# Designing a nanobody against a DUF4258 protein

The target is a bacterial DUF4258 domain-containing protein.

Target sequence: MHQRKISADEIKEVLTEGEIIEEYPGDRPFQTRLLLGYTKKGRSLHTVVAVGPEAPMLWVITVYEPDPKEWEEGLKKRRKEQ

Starting nanobody, numbered sequentially along the chain: QVQLVESGGGLVQAGGSLRLSCTASGRTLSNYLVAWFRQAPGKEREFLATVFLLVDLTYYMDSVKGRFTISRDKGKNTVYLQMDSLKPEDTAVYYCTARDVRYGGEYYWGQGTQVTVSS

A model of the two together, with the target as the first chain:
């Protein structure tokens, strides 16, 4: 599936206004988190961030539009695979 | 589903070098973080180093920083751990792990490869 381009401004919107929807506590040493946010145009974006062990370093690992076939309504919980 | 196989372990004298390989099958590792751990006899598993392959972001614990280096070969779907200046205290079973950064917390583990450093 080809993703539409996602701008730096859209990523910043998710980083400032987004909600943490998953955490990956087994990742080391980074605190890796999945964020859900909506851009000003109404795009739904997931952004994976890694927060470094030495504050205030934060890394954007990837960003994508979540596929509603893989995520429940609201885009916060994964659908179960059958 | 991804399967990981470590290789490259063996016996080496102190001060020597080894390169471990972590080769994946089933899926490419592009969207994964890969981490190296080790476990010495009678000790808890120790985290060593991580790479996020999408952005080549690496981190090394102080105990191995400067001696161990992660690299990769995309064509072989393989991540390497180059281990230089080995010490007897590096003796352990070494494991690679991988997790797709976009999806839930399932971690895949290799079987481990034994590294023995003699004095």
């Amino acid at each position: 599936m080809h993703q539409r381009k996602i701008s730096a401004d859209e990523i910043k919107e998710v980083l400032t206004e987004g909600e943490i929807i998953e955490e990956y506590p087994g990742d080391r040493p980074f605190q890796t988190r999945l964020l859900l946010g909506y851009t000003k145009k109404g795009r739904s974006l997931h952004t994976v961030v890694a927060v470094g062990p030495e504050a205030p370093m934060l890394w954007v690992i990837t960003v994508y539009e979540p596929d509603p076939k893989e995520w429940e309504e609201g885009l916060k919980k994964r659908r179960k695979e059958q | 589903q991804v399967q990981l196989v470590e290789s490259g372990g063996g016996l080496v004298q102190a001060g020597g070098s080894l390169r471990l390989s972590c080769t994946a099958s089933g899926r490419t590792l592009s969207n994964y973080l890969v981490a190296w751990f080790r476990q010495a006899p009678g000790k808890e598993r120790e985290f060593l180093a991580t790479v996020f392959l999408l952005v080549d972001l690496t981190y090394y614990m102080d105990s191995v920083k400067g001696r161990f280096t992660i690299s990769r070969d995309k064509g072989k779907n393989t991540v390497y751990l180059q281990m230089d200046s080995l010490k007897p205290e590096d003796t352990a079973v070494y494991y690679c792990t991988a997790r797709d950064v976009r999806y839930g917390g399932e971690y895949y583990w290799g079987q481990g490869t034994q590294v023995t450093v003699s004095s």

Every structure and binding effect described here is a computer prediction, not a measurement.

## CDR2 and the surface around target Trp59

The binder's Val55 rests against target Ile61. Does predicted binding rise with isoleucine in place of Val55?

Prediction: Yes, it rises. Ile55 reaches target Trp59 as well as Ile61, and the binder's Leu54 also meets Ile61. The extra carbon probably fills this hydrophobic patch better. This variant becomes the reference, the design on which further mutations are made.

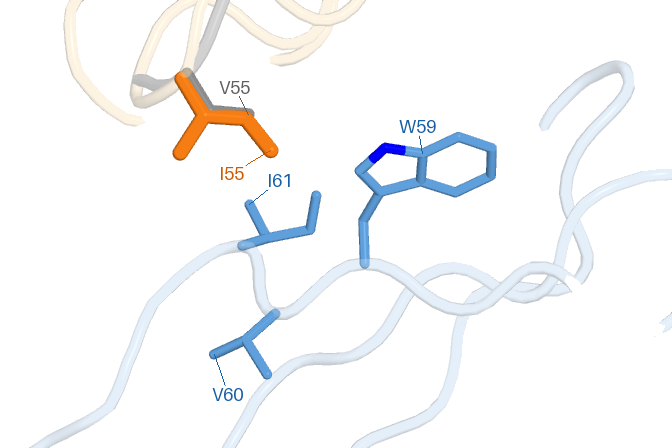
Isoleucine in place of Val55 near target Trp59 and Ile61, with the old side chain gray, the new one orange and target residues blue. Only one of the repeated predictions is pictured each time, with dashes for its possible hydrogen bonds; some don't hold up in repeat predictions, and the text doesn't count them.

Ile55 touches target Trp59 and Ile61, while Leu57 touches target Phe30 and Trp59. Do leucine in place of Ile55 and arginine in place of Leu57 leave modelled binding intact?

Prediction: No, they impair it severely, and no reliable complex emerges. A charge may suit this aromatic surface poorly, though either mutation could be responsible.

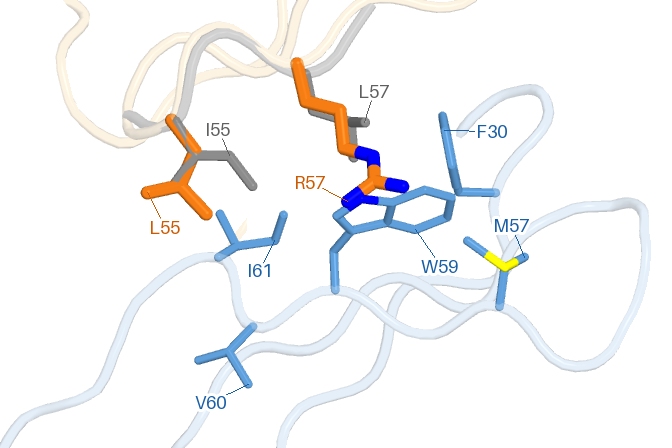
Leu55 and Arg57 overlaid on the reference pose, near target Phe30, Trp59 and Ile61.

Up, down or flat: how does asparagine in place of Leu57, which lies against target Phe30 and Trp59, affect predicted binding?

Prediction: Far down, with no dependable pose. Asparagine is close to leucine in size but polar, suggesting that these rings need a hydrophobic partner.

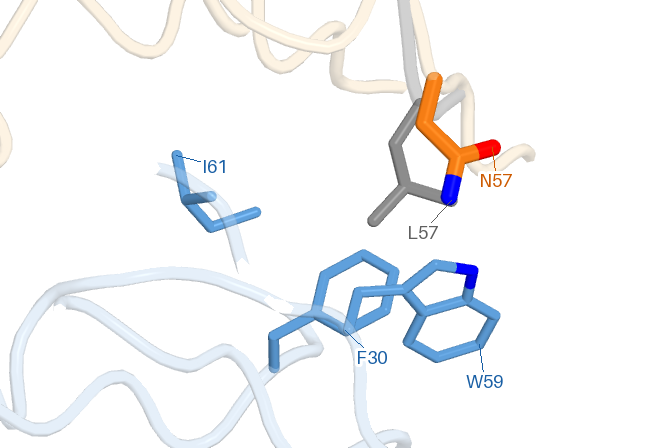
Asn57 overlaid on the reference pose, near target Phe30 and Trp59.

## CDR3 and its partners

Tyr103 hydrogen-bonds to target Glu70, and Tyr107 lies against target Gly26 and Asp27, hydrogen-bonding to both. Would glycine in place of Tyr103 plus phenylalanine in place of Tyr107 be a predicted gain or loss?

Prediction: A gain, and the new reference carries both. The Gly103 backbone bonds to target Arg78, while Phe107 keeps the packing without the hydrogen bonds. Leu54 loses touch with target Ile61. Glycine may help the loop settle, but neither mutation can be credited alone.

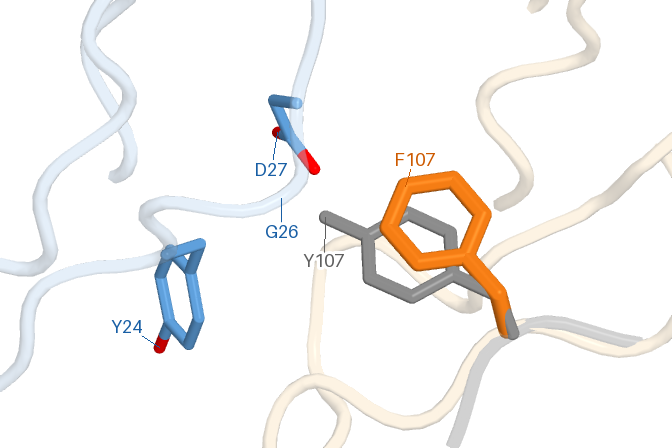
Phenylalanine in place of Tyr107, near target Tyr24, Gly26 and Asp27.

Arg99 leans on target Tyr24 and forms a salt bridge with target Asp27. Would leucine in place of Arg99 be a step backward in the model?

Prediction: Yes, binding worsens greatly. The nanobody docks differently, with Leu99 only grazing target Pro56. The salt bridge probably helps fix its orientation.

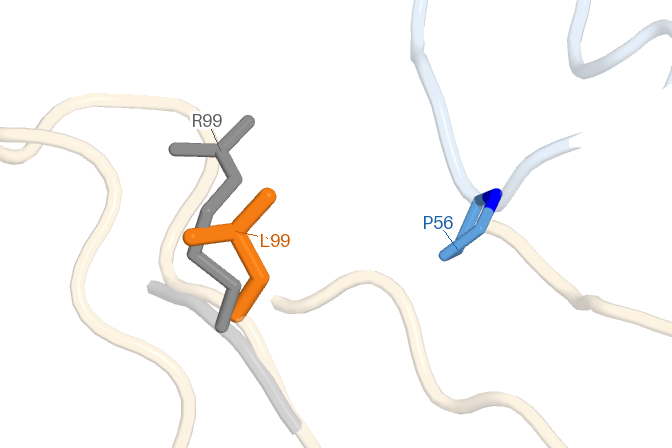
Leucine in place of Arg99 near target Pro56, with the old binder overlaid on the new pose.

Gly104 only brushes target Glu22, Tyr24 and Arg78. With arginine in place of Gly104, would the binder be expected to hold on more firmly?

Prediction: No, about as firmly as before, so the reference stands. Arg104 forms a salt bridge with target Glu81 and bonds to the target's Arg79 backbone. It also presses against target Arg78, whose like charge may cancel the benefit.

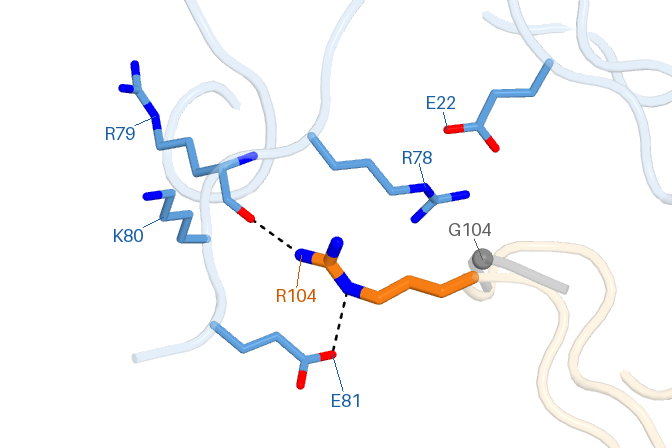
Arginine in place of Gly104, near target Arg78, Arg79 and Glu81.

Val101 touches target Ile61. Arg102 lies against target Tyr64, its backbone bonded to target Arg78. Determine whether predicted binding rises with threonine in place of Val101 and glutamine in place of Arg102.

Prediction: No, it falls steeply, and the pose changes. Thr101 meets target Val60, Ile61 and Val63, and Gln102 meets target Ile6 and Val63. These contacts apparently cannot make up for the original arrangement.

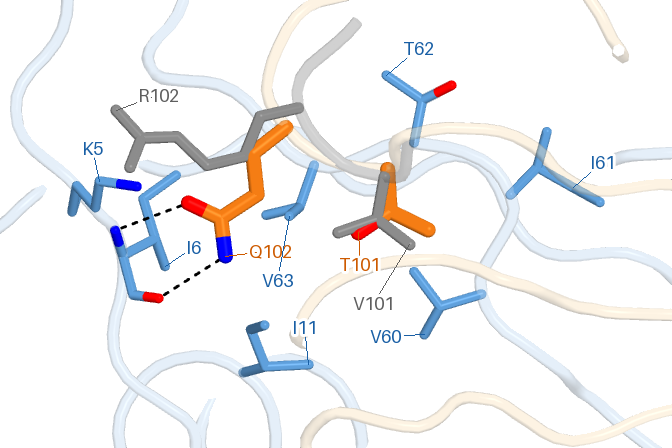
Thr101 and Gln102 near target Ile6, Ile61 and Val63, with the old binder overlaid on the new pose.

Does isoleucine in place of Arg102, the partner of target Tyr64 and Arg78, leave modelled binding intact?

Prediction: No, it impairs binding badly, leaving no trustworthy pose. A short, branched side chain may be unable to lie along Tyr64 as arginine does.

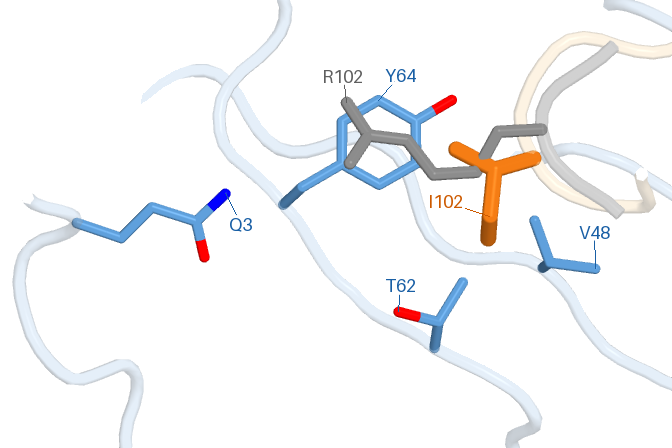
Ile102 overlaid on the reference pose, near target Thr62 and Tyr64.

## CDR2 from target Pro29 to Thr62

Leu57 contacts target Phe30 and Trp59, and the binder's Tyr59 contacts target Pro29, Phe30 and Pro53. Do isoleucine in place of Leu57 and phenylalanine in place of Tyr59 send predicted binding up, down or neither?

Prediction: Down. Ile57 scarcely reaches target Trp59, and Phe59 trades target Pro53 for Trp59. The binder's Phe52 leaves target Phe30 and Ala50 for Thr32. Even conservative mutations seem to disturb this cluster.

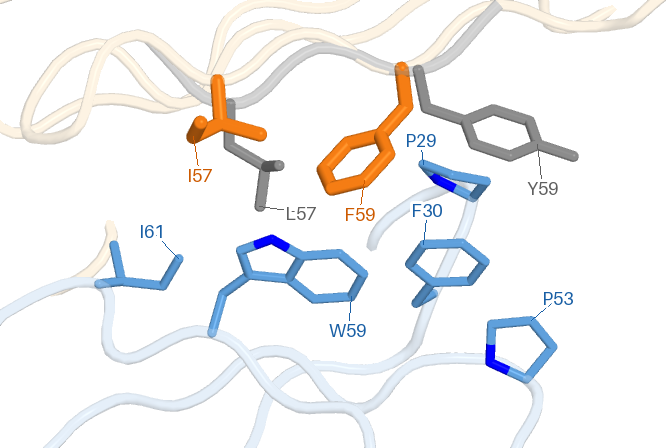
Ile57 and Phe59 near target Pro29, Phe30, Pro53 and Trp59.

Leu54 touches target Thr62, and Ile55 touches target Trp59 and Ile61. Would asparagine in place of Leu54 with valine in place of Ile55 be a predicted gain or loss?

Prediction: Neither, and the reference stays. Val55 makes only faint contact, but Asn54 bonds to the target's Ile61 backbone and Arg102 to target Thr62. These bonds may offset the lost packing.

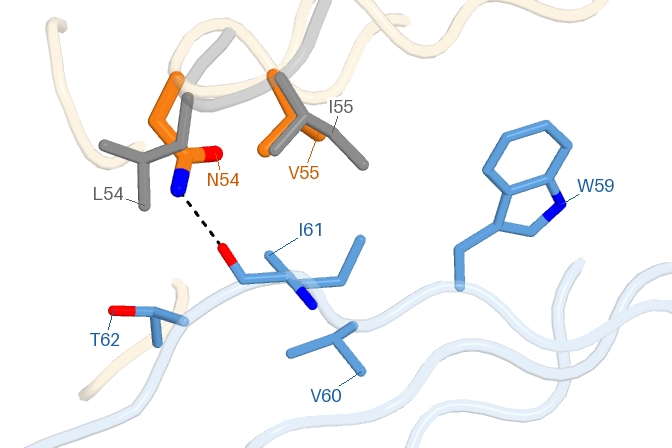
Asn54 and Val55 near target Trp59, Ile61 and Thr62.

## Around the target's Gly26–Phe30 loop

Phe107 covers target Gly26 and Asp27. Would arginine in place of Phe107 set modelled binding back?

Prediction: Yes, binding worsens, although Arg107 forms a salt bridge with Asp27 and bonds to the Gly26 backbone. Elsewhere, CDR3 gains backbone bonds to target Tyr64 and Glu22, while Arg102 loses its bond to target Arg78. Nonpolar packing may be worth more here than another charge pair.

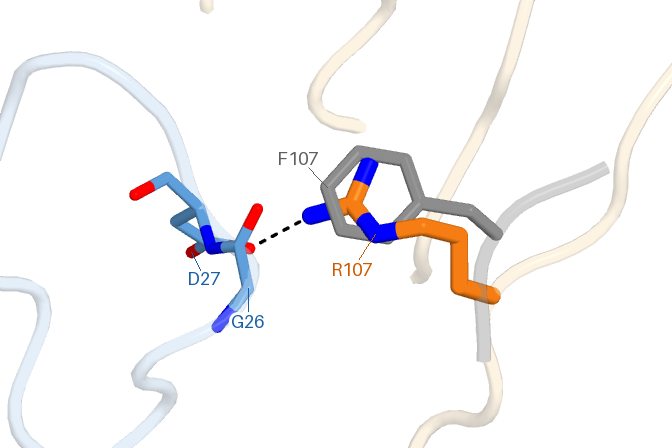
Arginine in place of Phe107, near target Gly26 and Asp27.

Phe52 nestles against target Phe30, Ala50 and Ile61, and the Gly103 backbone bonds to target Arg78. With tyrosine in place of Phe52 and tryptophan in place of Gly103, would the predicted grip be firmer?

Prediction: No, far less firm. Tyr52 keeps its packing and adds a bond to target Thr32, while Trp103 leans on Arg78 without the backbone bond. Burying a hydroxyl or restricting the loop could be costly, but the contacts do not settle the cause.

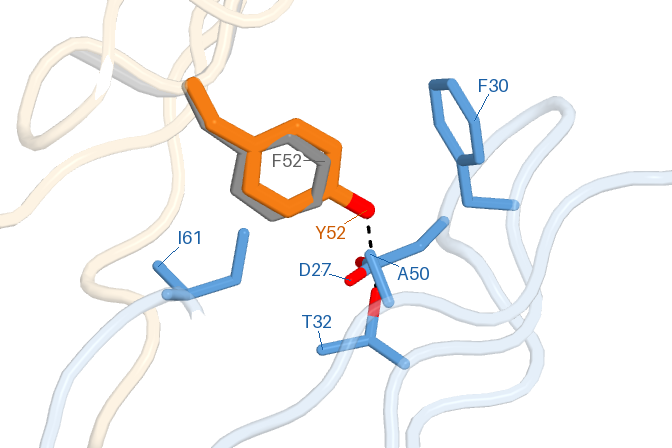
Tyrosine in place of Phe52, near target Phe30, Thr32, Ala50 and Ile61.

In CDR1, Leu33 sits against target Asp27. Does predicted binding rise with asparagine in place of Leu33?

Prediction: No, it falls sharply, and no convincing complex forms. A small polar side chain probably cannot supply the packing this position needs.

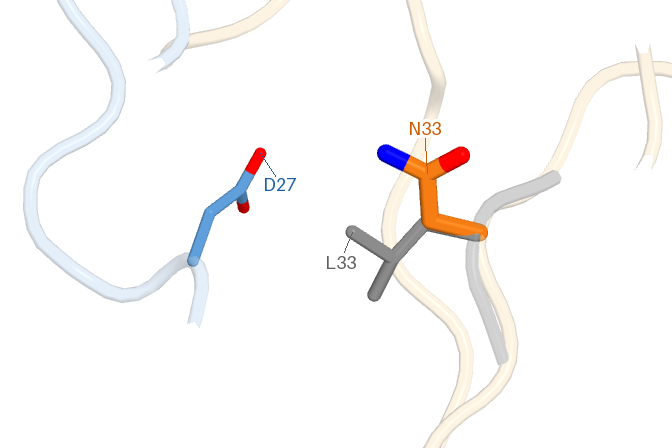
Asn33 overlaid on the reference pose, near target Asp27.

Gly105 skims target Tyr24, and Phe107 covers target Gly26 and Asp27. Do lysine in place of Gly105 and glutamate in place of Phe107 leave modelled binding intact?

Prediction: No, they impair it greatly. Lys105 rests on Tyr24 and Glu107 pairs with target Arg28, but Arg99 loses its salt bridge to Asp27. That loss may outweigh the additions.

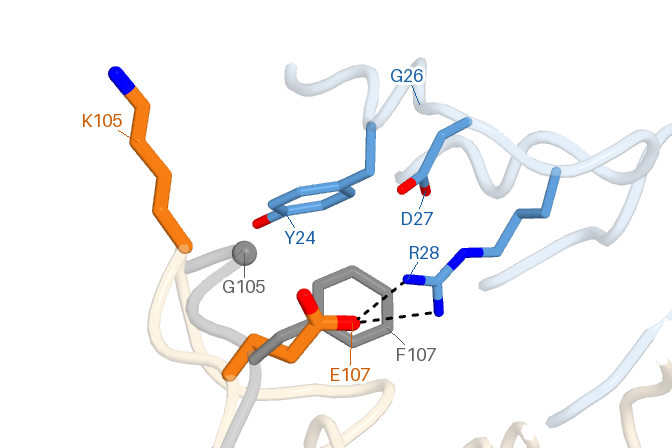
Lys105 and Glu107 near target Tyr24, Asp27 and Arg28.

Up, down or flat: how does isoleucine in place of Phe107, beside target Gly26 and Asp27, affect predicted binding?

Prediction: Flat, so phenylalanine stays. Ile107 touches only Gly26, suggesting that a sizeable nonpolar group suffices without a ring.

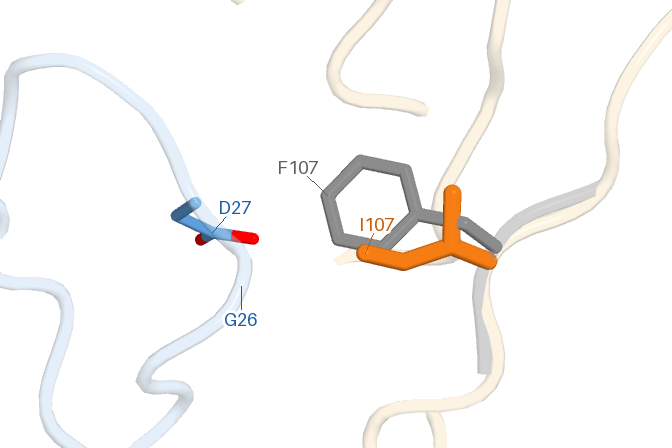
Isoleucine in place of Phe107, near target Gly26 and Asp27.

The binder's Tyr59 contacts target Pro29, Phe30 and Pro53, while Gly104 brushes target Glu22, Tyr24 and Arg78. Would phenylalanine in place of Tyr59 plus arginine in place of Gly104 be a predicted gain or loss?

Prediction: A heavy loss, with no credible pose. Arg104 alone made little difference, so suspicion falls on the missing tyrosine hydroxyl or on the combination. The contacts do not show why that hydroxyl would matter.

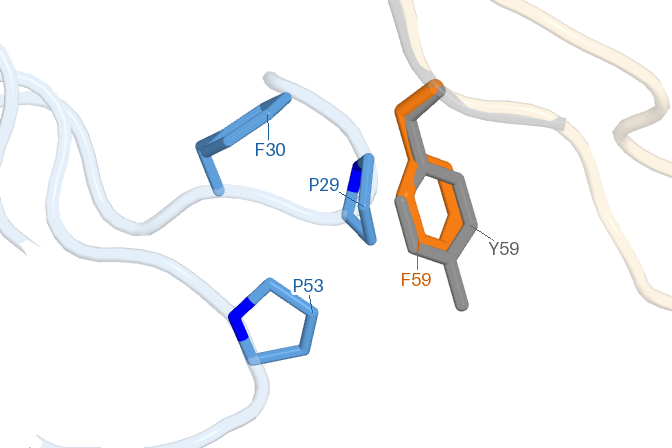
Phe59 overlaid on the reference pose, near target Pro29, Phe30 and Pro53.

Tyr59 lies against target Pro29, Phe30 and Pro53, and Phe107 against target Gly26 and Asp27. Would aspartate in place of Tyr59 with valine in place of Phe107 be a step backward in the model?

Prediction: Yes, a large one. Asp59 retains only Pro29, and Val107 makes no lasting contact. Both side chains are probably too small to cover their patches.

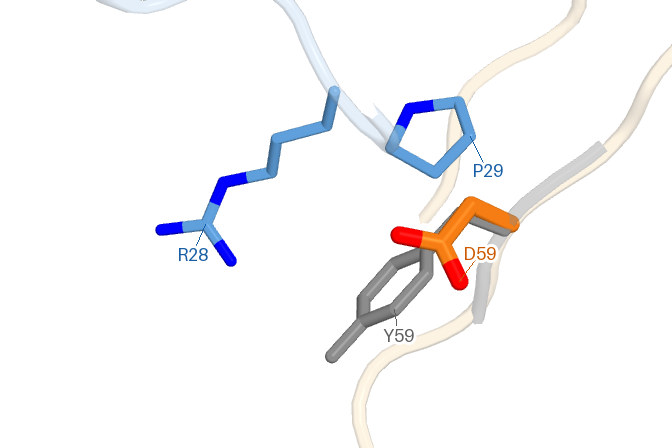
Aspartate in place of Tyr59 near target Arg28 and Pro29, with the old binder overlaid on the new pose.

With tyrosine in place of Leu33, which touches target Asp27, would the binder be expected to hold on more firmly?

Prediction: Yes, more firmly, and this variant becomes the reference. Tyr33 spans target Asp27 and Arg28 and hydrogen-bonds to the Arg28 backbone. Phe52 gains contact with Asp27 as Phe107 loses it. Tyrosine likely succeeds where asparagine did not because it offers a broad ring along with its polar group.

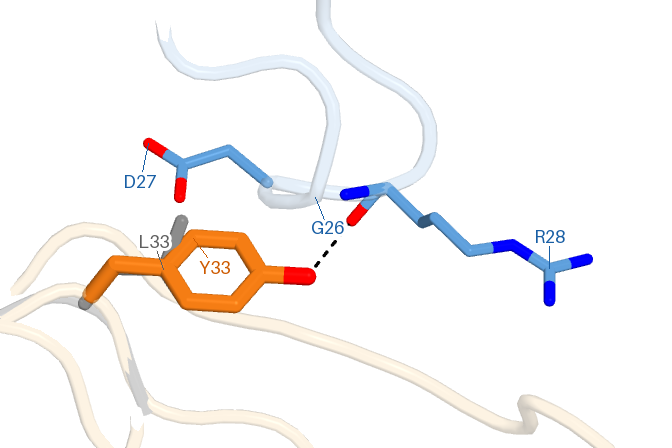
Tyrosine in place of Leu33, near target Asp27 and Arg28.

## What this target wants

The best design carries Tyr33, Ile55, Gly103 and Phe107. It is predicted to bind far better than the starting nanobody, with a confidently modelled interface.

Final sequence: QVQLVESGGGLVQAGGSLRLSCTASGRTLSNYYVAWFRQAPGKEREFLATVFLLIDLTYYMDSVKGRFTISRDKGKNTVYLQMDSLKPEDTAVYYCTARDVRGGGEFYWGQGTQVTVSS

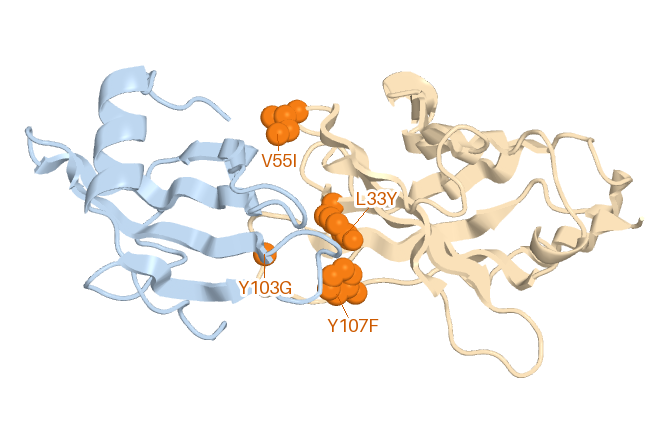
The final complex, with the target pale blue, the binder pale orange and side chains that differ from the start as orange spheres.

The predictions favor hydrophobic cover for target Phe30, Trp59 and Ile61, supplied by the binder's Phe52, Ile55, Leu57 and Val101. Along the target's Gly26–Phe30 loop, they favor tyrosine at binder positions 33 and 59 and phenylalanine or isoleucine at 107, alongside the untested framework residue Phe47. They also favor keeping Arg99 paired with target Asp27, Arg102 against target Tyr64, and Gly103 bonded to target Arg78. Binder positions 54 and 104 appear more tolerant.

The models argue against polar residues at binder position 57, a small polar one at 33, charge at 107, and replacing Arg99 or Arg102. Added salt bridges and hydrogen bonds do not reliably improve predicted binding, especially when existing contacts are lost.